Nanobody variants against holo-[acyl-carrier-protein] synthase, discussed change by change

Target, holo-[acyl-carrier-protein] synthase from Bacillota (possibly one domain of it): MKIFVGTDLIEIERIKKSCQSRRFCERVYSEKELTLFSQKKNPYESMAANWAAKESFAKALGTGVEGFALNEVSCLRDEFGCPYLELTGNALLAAENRRLTFAVSLSHIKDIASAVVIAYEKEDKNG
Binder, a 112-residue nanobody, as it stood at the start: EVQLVESGGGLVQAGGSLRLSCVASGIRKFRLSRAWYRQPPGNERDWVATIIGGFIGEADSVKGRFTVSRDNAKNTLYLQMNSLEPEDTATYYCWDPKEQIWGQGTLVTVSS

In silico complex, binder last:
């Protein structure tokens, strides 16, 4: 089984500064992600972690961010608070064409958020 | 430097309406996010609603009754509260997550 890995670190203050631009935030984050952030007392930690997740996804896929829009990769939380990726548009097409599934882990310390994305081929009986 | 001042609270009967305002001073640039929280007597501060960019999120308990809006030229966030219930009685606070500051709060009392 082939495994691809991407990781990224970002300063939370950099996200705070970039998000002074409404257009930037709406281009980067999906509506589902903005809903998630709206429920957080300090949304910038989650926004930075999600940014790192998008960059990590691009690195694991090997394309960088030029193959898809950043808001096509959503990093959401399940009922247990665990992060997962939801893909749309060109990001979804790229993942489907390569038959990849993804796992994501997020972390942050005081000033820095990080993410790791593991991409691997879907296991199935059809091969 | 950055200050938030809430106003518009008061005593209102169940079924009534109020509009709260949160005026921000000391802000020079567009503020992506601002939120309303409330603290019922003897309870913790609960999230009510947030505006982030052009998106508005609201707690389930206030959906359909409360409406958030803002006037960027006046640096003012509004909370229109309709169909008020006694359970809405609380001190309402404005929150700026970038500066991590609260306003002083405005008391809303809903009588039955």
């Amino acid at each position: 089984m082939k495994i691809f890995v991407g990781t990224d670190l970002i300063e939370i203050e950099r996200i705070k500064k970039s998000c002074q631009s409404r257009r930037f935030c709406e281009r980067v984050y999906s509506e589902k992600e903005l809903t998630l952030f709206s429920q957080k007392k300090n949304p910038y930690e989650s926004m930075a972690a999600n940014w790192a997740a998008k960059e990590s996804f691009a690195k694991a896929l090997g394309t960088g961010v030029e193959g898809f829009a950043l808001n096509e990769v959503s990093c959401l939380r399940d009922e247990f608070g665990c992060p997962y990726l939801e893909l749309t548009g060109n990001a979804l097409l790229a993942a489907e064409n390569r038959r990849l599934t993804f796992a994501v882990s997020l972390s942050h310390i005081k000033d820095i958020a990080s993410a790791v994305v593991i991409a691997y081929e879907k296991e199935d009986k059809n091969g | 430097e950055v200050q938030l001042v809430e106003s518009g609270g008061g005593l209102v009967q169940a079924g009534g309406s109020l509009r709260l305002s949160c005026v921000a001073s000391g802000i020079r640039k567009f503020r992506l996010s601002r939120a309303w929280y409330r603290q019922p007597p003897g309870n913790e501060r609960d999230w009510v609603a947030t505006i982030i960019g052009g998106f508005i999120g609201e707690a389930d308990s206030v959906k359909g009754r409360f409406t958030v809006s803002r006037d960027n030229a006046k640096n003012t966030l509004y909370l229109q509260m309709n169909s008020l219930e006694p359970e809405d009685t609380a001190t309402y606070y404005c929150w700026d997550p970038k500066e991590q500051i609260w306003g002083q709060g405005t008391l809303v009392t809903v009588s039955s």

Residues are numbered sequentially along each chain, so the nanobody numbers are not Kabat or IMGT numbers. The enzyme attaches the phosphopantetheine arm to acyl carrier protein. All structures and binding effects described here are computed estimates, and none has been tested at the bench.

The site on the target is mostly helical, with a short loop at K40, K41 and N42. It mixes greasy or aromatic residues (L34, F37, P43, Y44, M47) with several positive charges (K16, K17, R22, K40, K41) and two acids, E13 and E31. In the starting model, the binder's L32 in CDR1 packed on target C19, C25 and Y44. In CDR2, T50 hydrogen-bonded through its side chain to the backbone of S38, I52 packed on F37 and S38, and F55 sat against L34 and T35. In CDR3, P97 packed on P43, while W95 packed on K41 and hydrogen-bonded to its backbone. Framework W47 and W102 contacted S38 and Q39, and K41, respectively. Each variant below is compared with the parent sequence, meaning the best design up to that point, and its changes were kept only if it scored above that parent.

The first variant was F30N+F55S. Binder F30, in CDR1, only grazed target Q20, while F55 in CDR2 packed on L34 and T35. The pair scored below the parent sequence, and the model could not place the variant reliably on the site. Serine is small and polar, so it probably filled the space beside L34 poorly, but the two changes came together and the blame can't be divided.

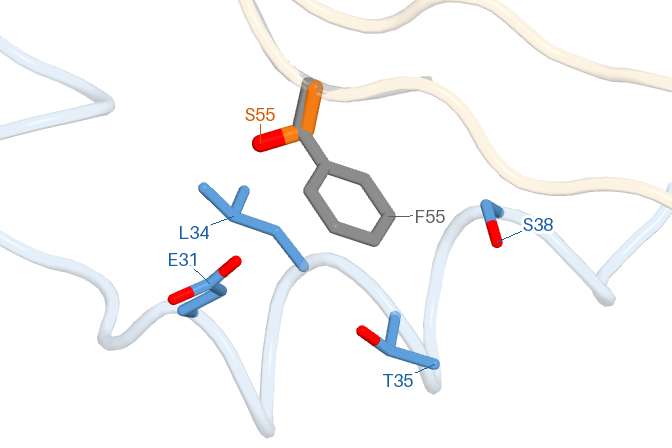
F55S laid onto the parent's pose, with the old side chain in gray, the new one in orange and target residues E31, L34, T35 and S38 in blue. Throughout, dashed lines are the polar contacts of just the one model drawn; the description keeps to bonds found in a majority of the models.

Next came F30S alone, at the CDR1 position that lightly touched Q20. It was predicted to be deleterious, again without a dependable binding pose. So slight a contact does not explain the loss. The swap did remove a large aromatic side chain, which may have mattered to the loop itself.

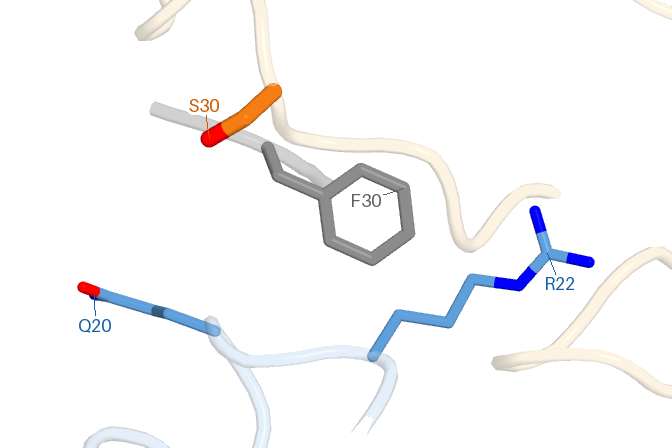
F30S laid onto the parent's pose, near target residues Q20 and R22.

The K29R+G53L variant changed one residue in CDR1 and one in CDR2. K29 had no lasting contact with the target, and G53 just brushed R22. Together they were predicted to weaken binding, with no trustworthy placement of the binder. K29R kept the positive charge, whereas G53L put a bulky side chain where there had been none; crowding is a plausible reason, though the pair doesn't prove it.

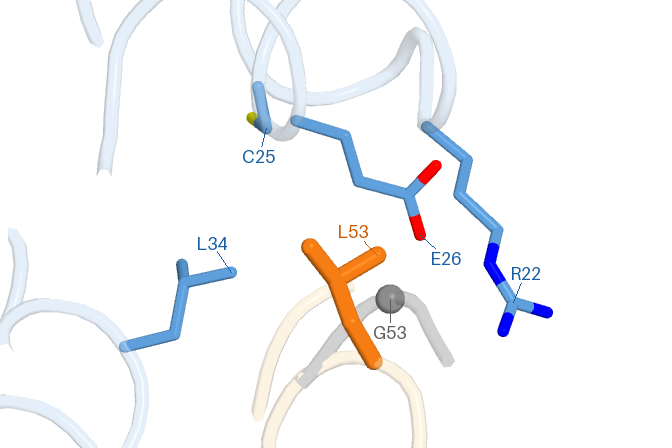
G53L in close-up, with target residues R22, C25, E26 and L34.

F55Y+P97A returned to the CDR2 phenylalanine on L34 and T35, and also altered the CDR3 proline that packed on P43. This variant scored below the parent, and its interface could not be modeled with confidence. Tyrosine keeps the ring but adds a polar hydroxyl, while alanine offers less surface to P43. Either could have hurt, and the data don't separate them.

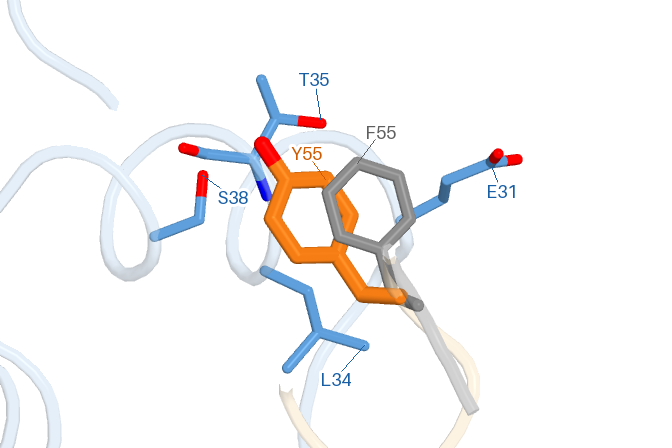
F55Y laid onto the parent's pose, with target residues E31, L34, T35 and S38.

K98Y changed a CDR3 lysine that made only glancing contact with target K16, Q20 and Y44. It was predicted to boost binding by a large margin, and it became the new parent sequence. Y98 packed on all three of those residues, and its backbone hydrogen-bonded to K16. Elsewhere, L32 gained a backbone hydrogen bond to Q20 and packing on S21 and R22. The likely reason is that the change took a positive charge away from K16 and supplied a broad aromatic surface instead.

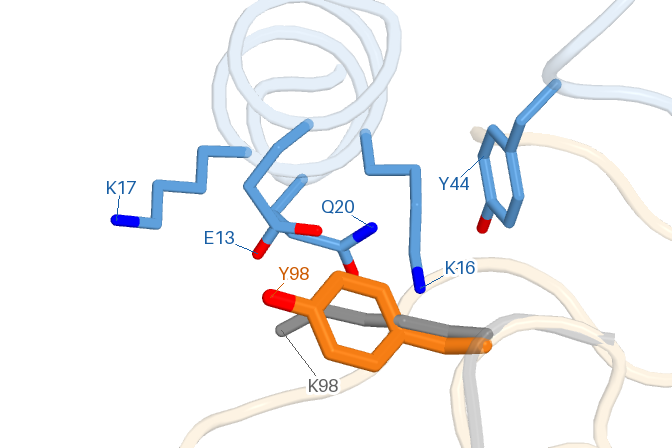
K98Y in close-up, with target residues E13, K16, K17, Q20 and Y44.

Y98L then tested the same position with a greasy side chain that has no ring. The tyrosine it replaced packed on K16, Q20 and Y44 and made the backbone bond to K16. Leucine was predicted to diminish binding relative to the tyrosine parent. It still packed on K16 and Y44, but the Q20 contact and the backbone hydrogen bond were gone. Being uncharged is apparently not enough here; the larger aromatic side chain seems to matter too.

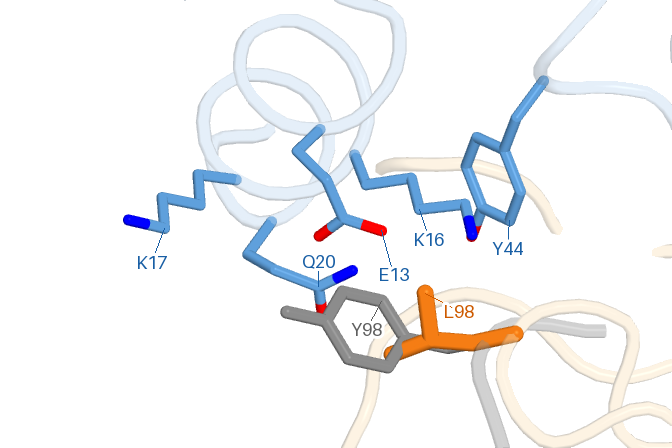
Y98L in close-up, with target residues E13, K16, K17, Q20 and Y44.

G53S+F55K altered two nearby CDR2 positions. G53 grazed R22, and F55 now packed on E31 as well as L34 and T35. The variant scored far below the parent sequence, and no reliable pose emerged. Lysine might look attractive beside the acid E31, but it also places a charge next to greasy L34, which is probably unfavorable. G53S may have contributed.

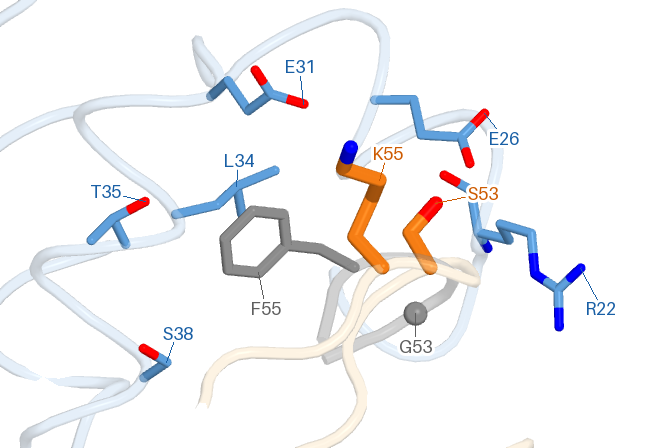
F55K and G53S laid onto the parent's pose, with target residues R22, E26, E31, L34, T35 and S38.

In R31N+G53Q, the CDR1 arginine had skimmed Q20 and the CDR2 glycine had skimmed R22. The combination was predicted to be strongly deleterious, and the model lost a credible binding mode. The original contacts were too faint to account for so large a drop. The added bulk of glutamine at 53 is one possibility, but R31N was never tried alone.

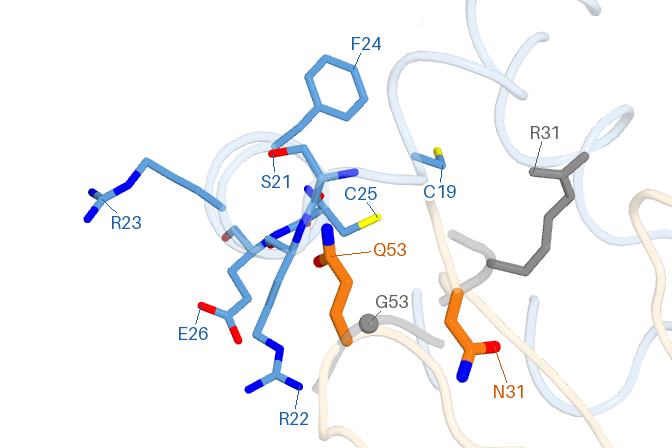
G53Q and R31N laid onto the parent's pose, with target residues C19, S21, R22, R23, F24, C25 and E26.

L32N+I52L changed one contact residue in CDR1 and one in CDR2. L32 packed on Q20, S21 and R22 and hydrogen-bonded to Q20 through its backbone; I52 packed on S38 and M47. The pair scored above the parent, a clear gain, and both changes were carried forward. N32 kept the backbone bond and its packing on Q20 but gave up S21 and R22, while L52 packed on F37, P43 and M47. Polar asparagine suits a polar neighbor like Q20, and leucine suits a greasy patch, though neither change can claim the gain alone.

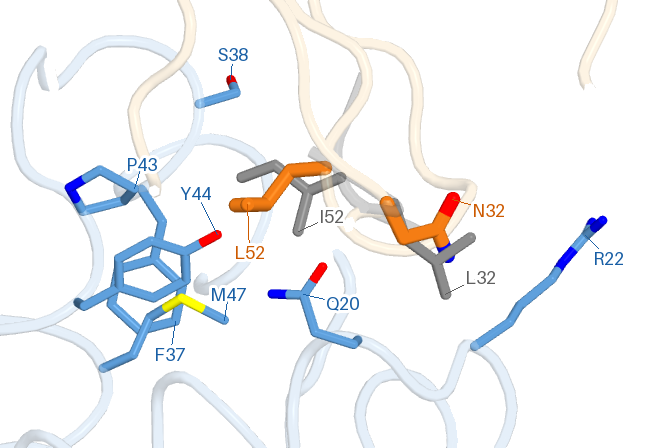
I52L and L32N in close-up, with target residues Q20, R22, F37, S38, P43, Y44 and M47.

G54R replaced a CDR2 glycine that lightly touched R22. It was predicted to weaken binding severely, with no dependable pose. As a single change, it points straight at this position: a long, positively charged side chain was probably unwelcome beside the target's own arginine.

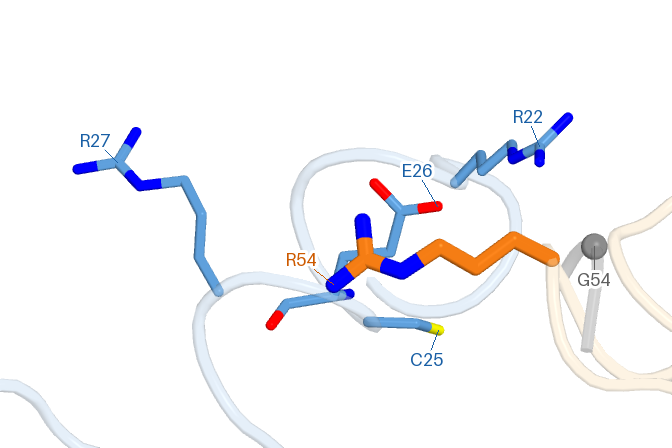
G54R laid onto the parent's pose, with target residues R22, C25, E26 and R27.

F30L+T50P paired a CDR1 residue that now had no steady target contact with the CDR2 threonine whose side chain hydrogen-bonded to the backbone of S38. The result fell far below the parent, and the binder could not be placed with confidence. Proline has no hydroxyl, so it cannot replace threonine's side-chain hydrogen bond. That probably hurt, although F30L may have added to the damage.

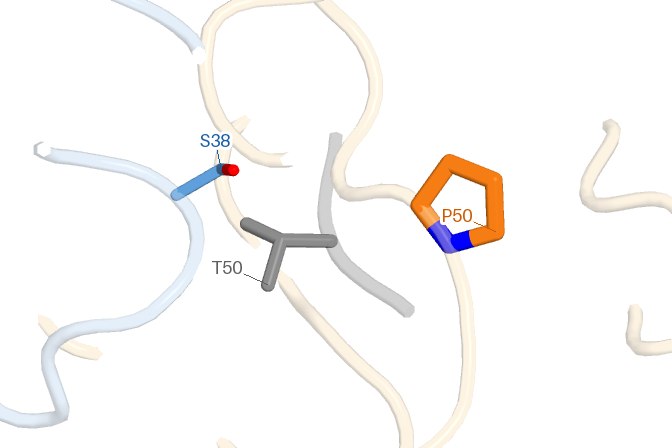
T50P laid onto the parent's pose, with target residue S38.

F55V tested the CDR2 phenylalanine by itself, where it packed on E31, L34 and T35. It was predicted to diminish binding greatly, and the pose was again unreliable. Valine is greasy but much smaller than phenylalanine, so hydrophobic character alone was evidently insufficient; lost size and aromatic surface are the likely cause.

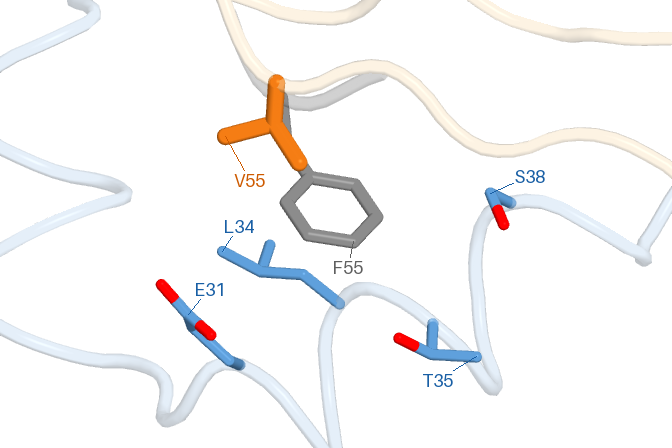
F55V laid onto the parent's pose, with target residues E31, L34, T35 and S38.

With G53S+F55M, the glycine had brushed C19, R22 and C25, and the phenylalanine held its place on E31, L34 and T35. This variant was also predicted to be highly deleterious, without a convincing pose. Methionine is long and greasy but lacks a ring, which may be why it could not stand in for phenylalanine. The accompanying serine leaves that uncertain.

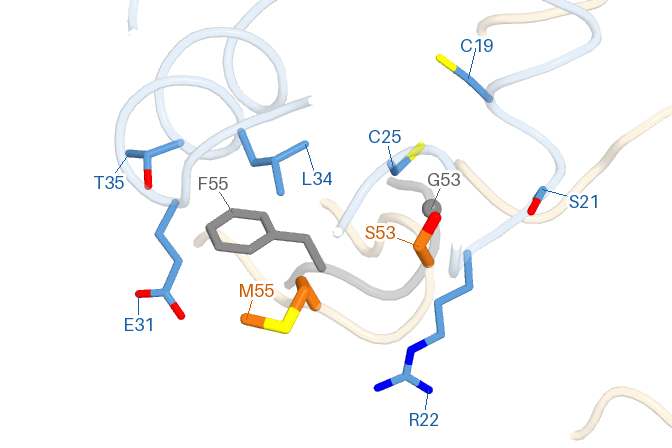
F55M and G53S laid onto the parent's pose, with target residues C19, S21, R22, C25, E31, L34 and T35.

F30L+L52S combined the CDR1 change seen earlier with a change to the CDR2 leucine that packed on F37, P43 and M47. It scored far below the parent sequence, and its placement was not credible. Small, polar serine is a poor match for that greasy patch, but F30L was present too, so the loss can't be pinned on L52S.

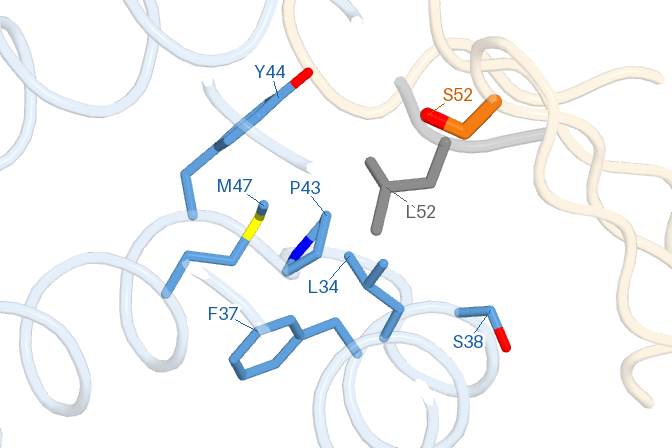
L52S laid onto the parent's pose, with target residues L34, F37, S38, P43, Y44 and M47.

G57S added a small side chain to a CDR2 glycine that barely met S38. Despite its modest size, the change was predicted to weaken binding sharply, and no solid pose was found. The listed contacts do not explain this. Limited room around the glycine is a reasonable guess, nothing firmer.

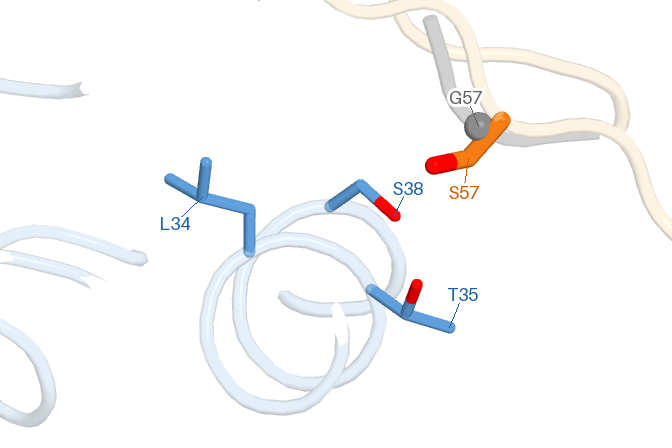
G57S laid onto the parent's pose, with target residues L34, T35 and S38.

R34M swapped a charged CDR1 residue that had no steady target contact for an uncharged one. It was predicted to be essentially neutral, so the parent sequence stayed in place. M34 made no lasting contact either, which fits the flat result. The neighboring S33 lost its hydrogen bond to Y44, without a clear overall penalty.

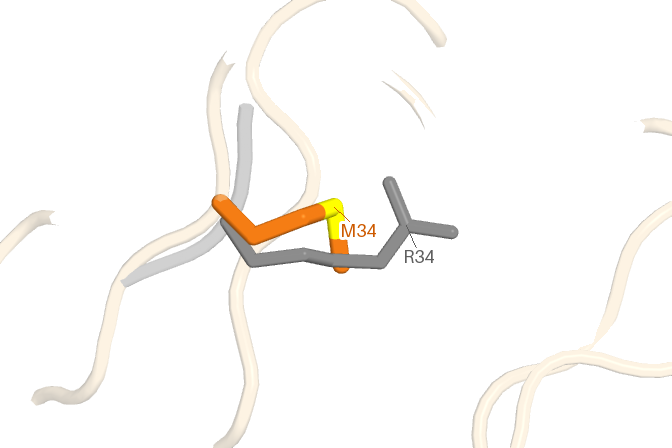
R34M in close-up, where no target residue is close enough to be drawn.

The best design overall therefore carried K98Y, L32N and I52L, and was predicted to bind far more strongly than the starting nanobody. Its sequence: EVQLVESGGGLVQAGGSLRLSCVASGIRKFRNSRAWYRQPPGNERDWVATILGGFIGEADSVKGRFTVSRDNAKNTLYLQMNSLEPEDTATYYCWDPYEQIWGQGTLVTVSS

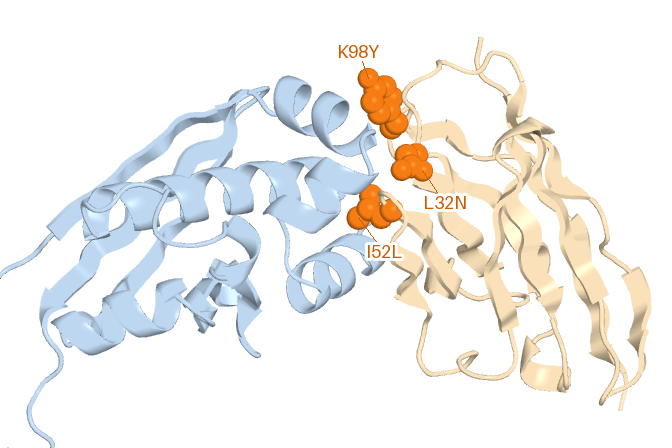
The whole final complex, with the target in pale blue, the binder in pale orange and the side chains that differ from the start as orange spheres.

What does this target want from a binder? The predictions favor a large aromatic side chain at position 98, set against K16, Q20 and Y44; lysine and leucine both did worse than tyrosine there. They also favor phenylalanine at 55, against E31, L34 and T35. Valine failed there on its own, and serine, tyrosine, lysine and methionine failed in company with other changes. At 52, a greasy side chain suits F37, P43 and M47, and at 32, asparagine is compatible with Q20, but those two gains arrived together. T50 appears worth keeping for its side-chain hydrogen bond to the S38 backbone, with the caveat that T50P was tested only alongside F30L.

Avoid adding side chains at glycines 54 and 57, where single changes were predicted to be very costly. Leave G53 alone as well, though its replacements were only ever tested in pairs. F30 is best kept: serine alone hurt, for reasons the contacts don't show. Position 34 looks tolerant, at least of methionine. W47, W95 and W102 were never varied, so their value is inferred only from their modeled contacts with S38, Q39 and K41.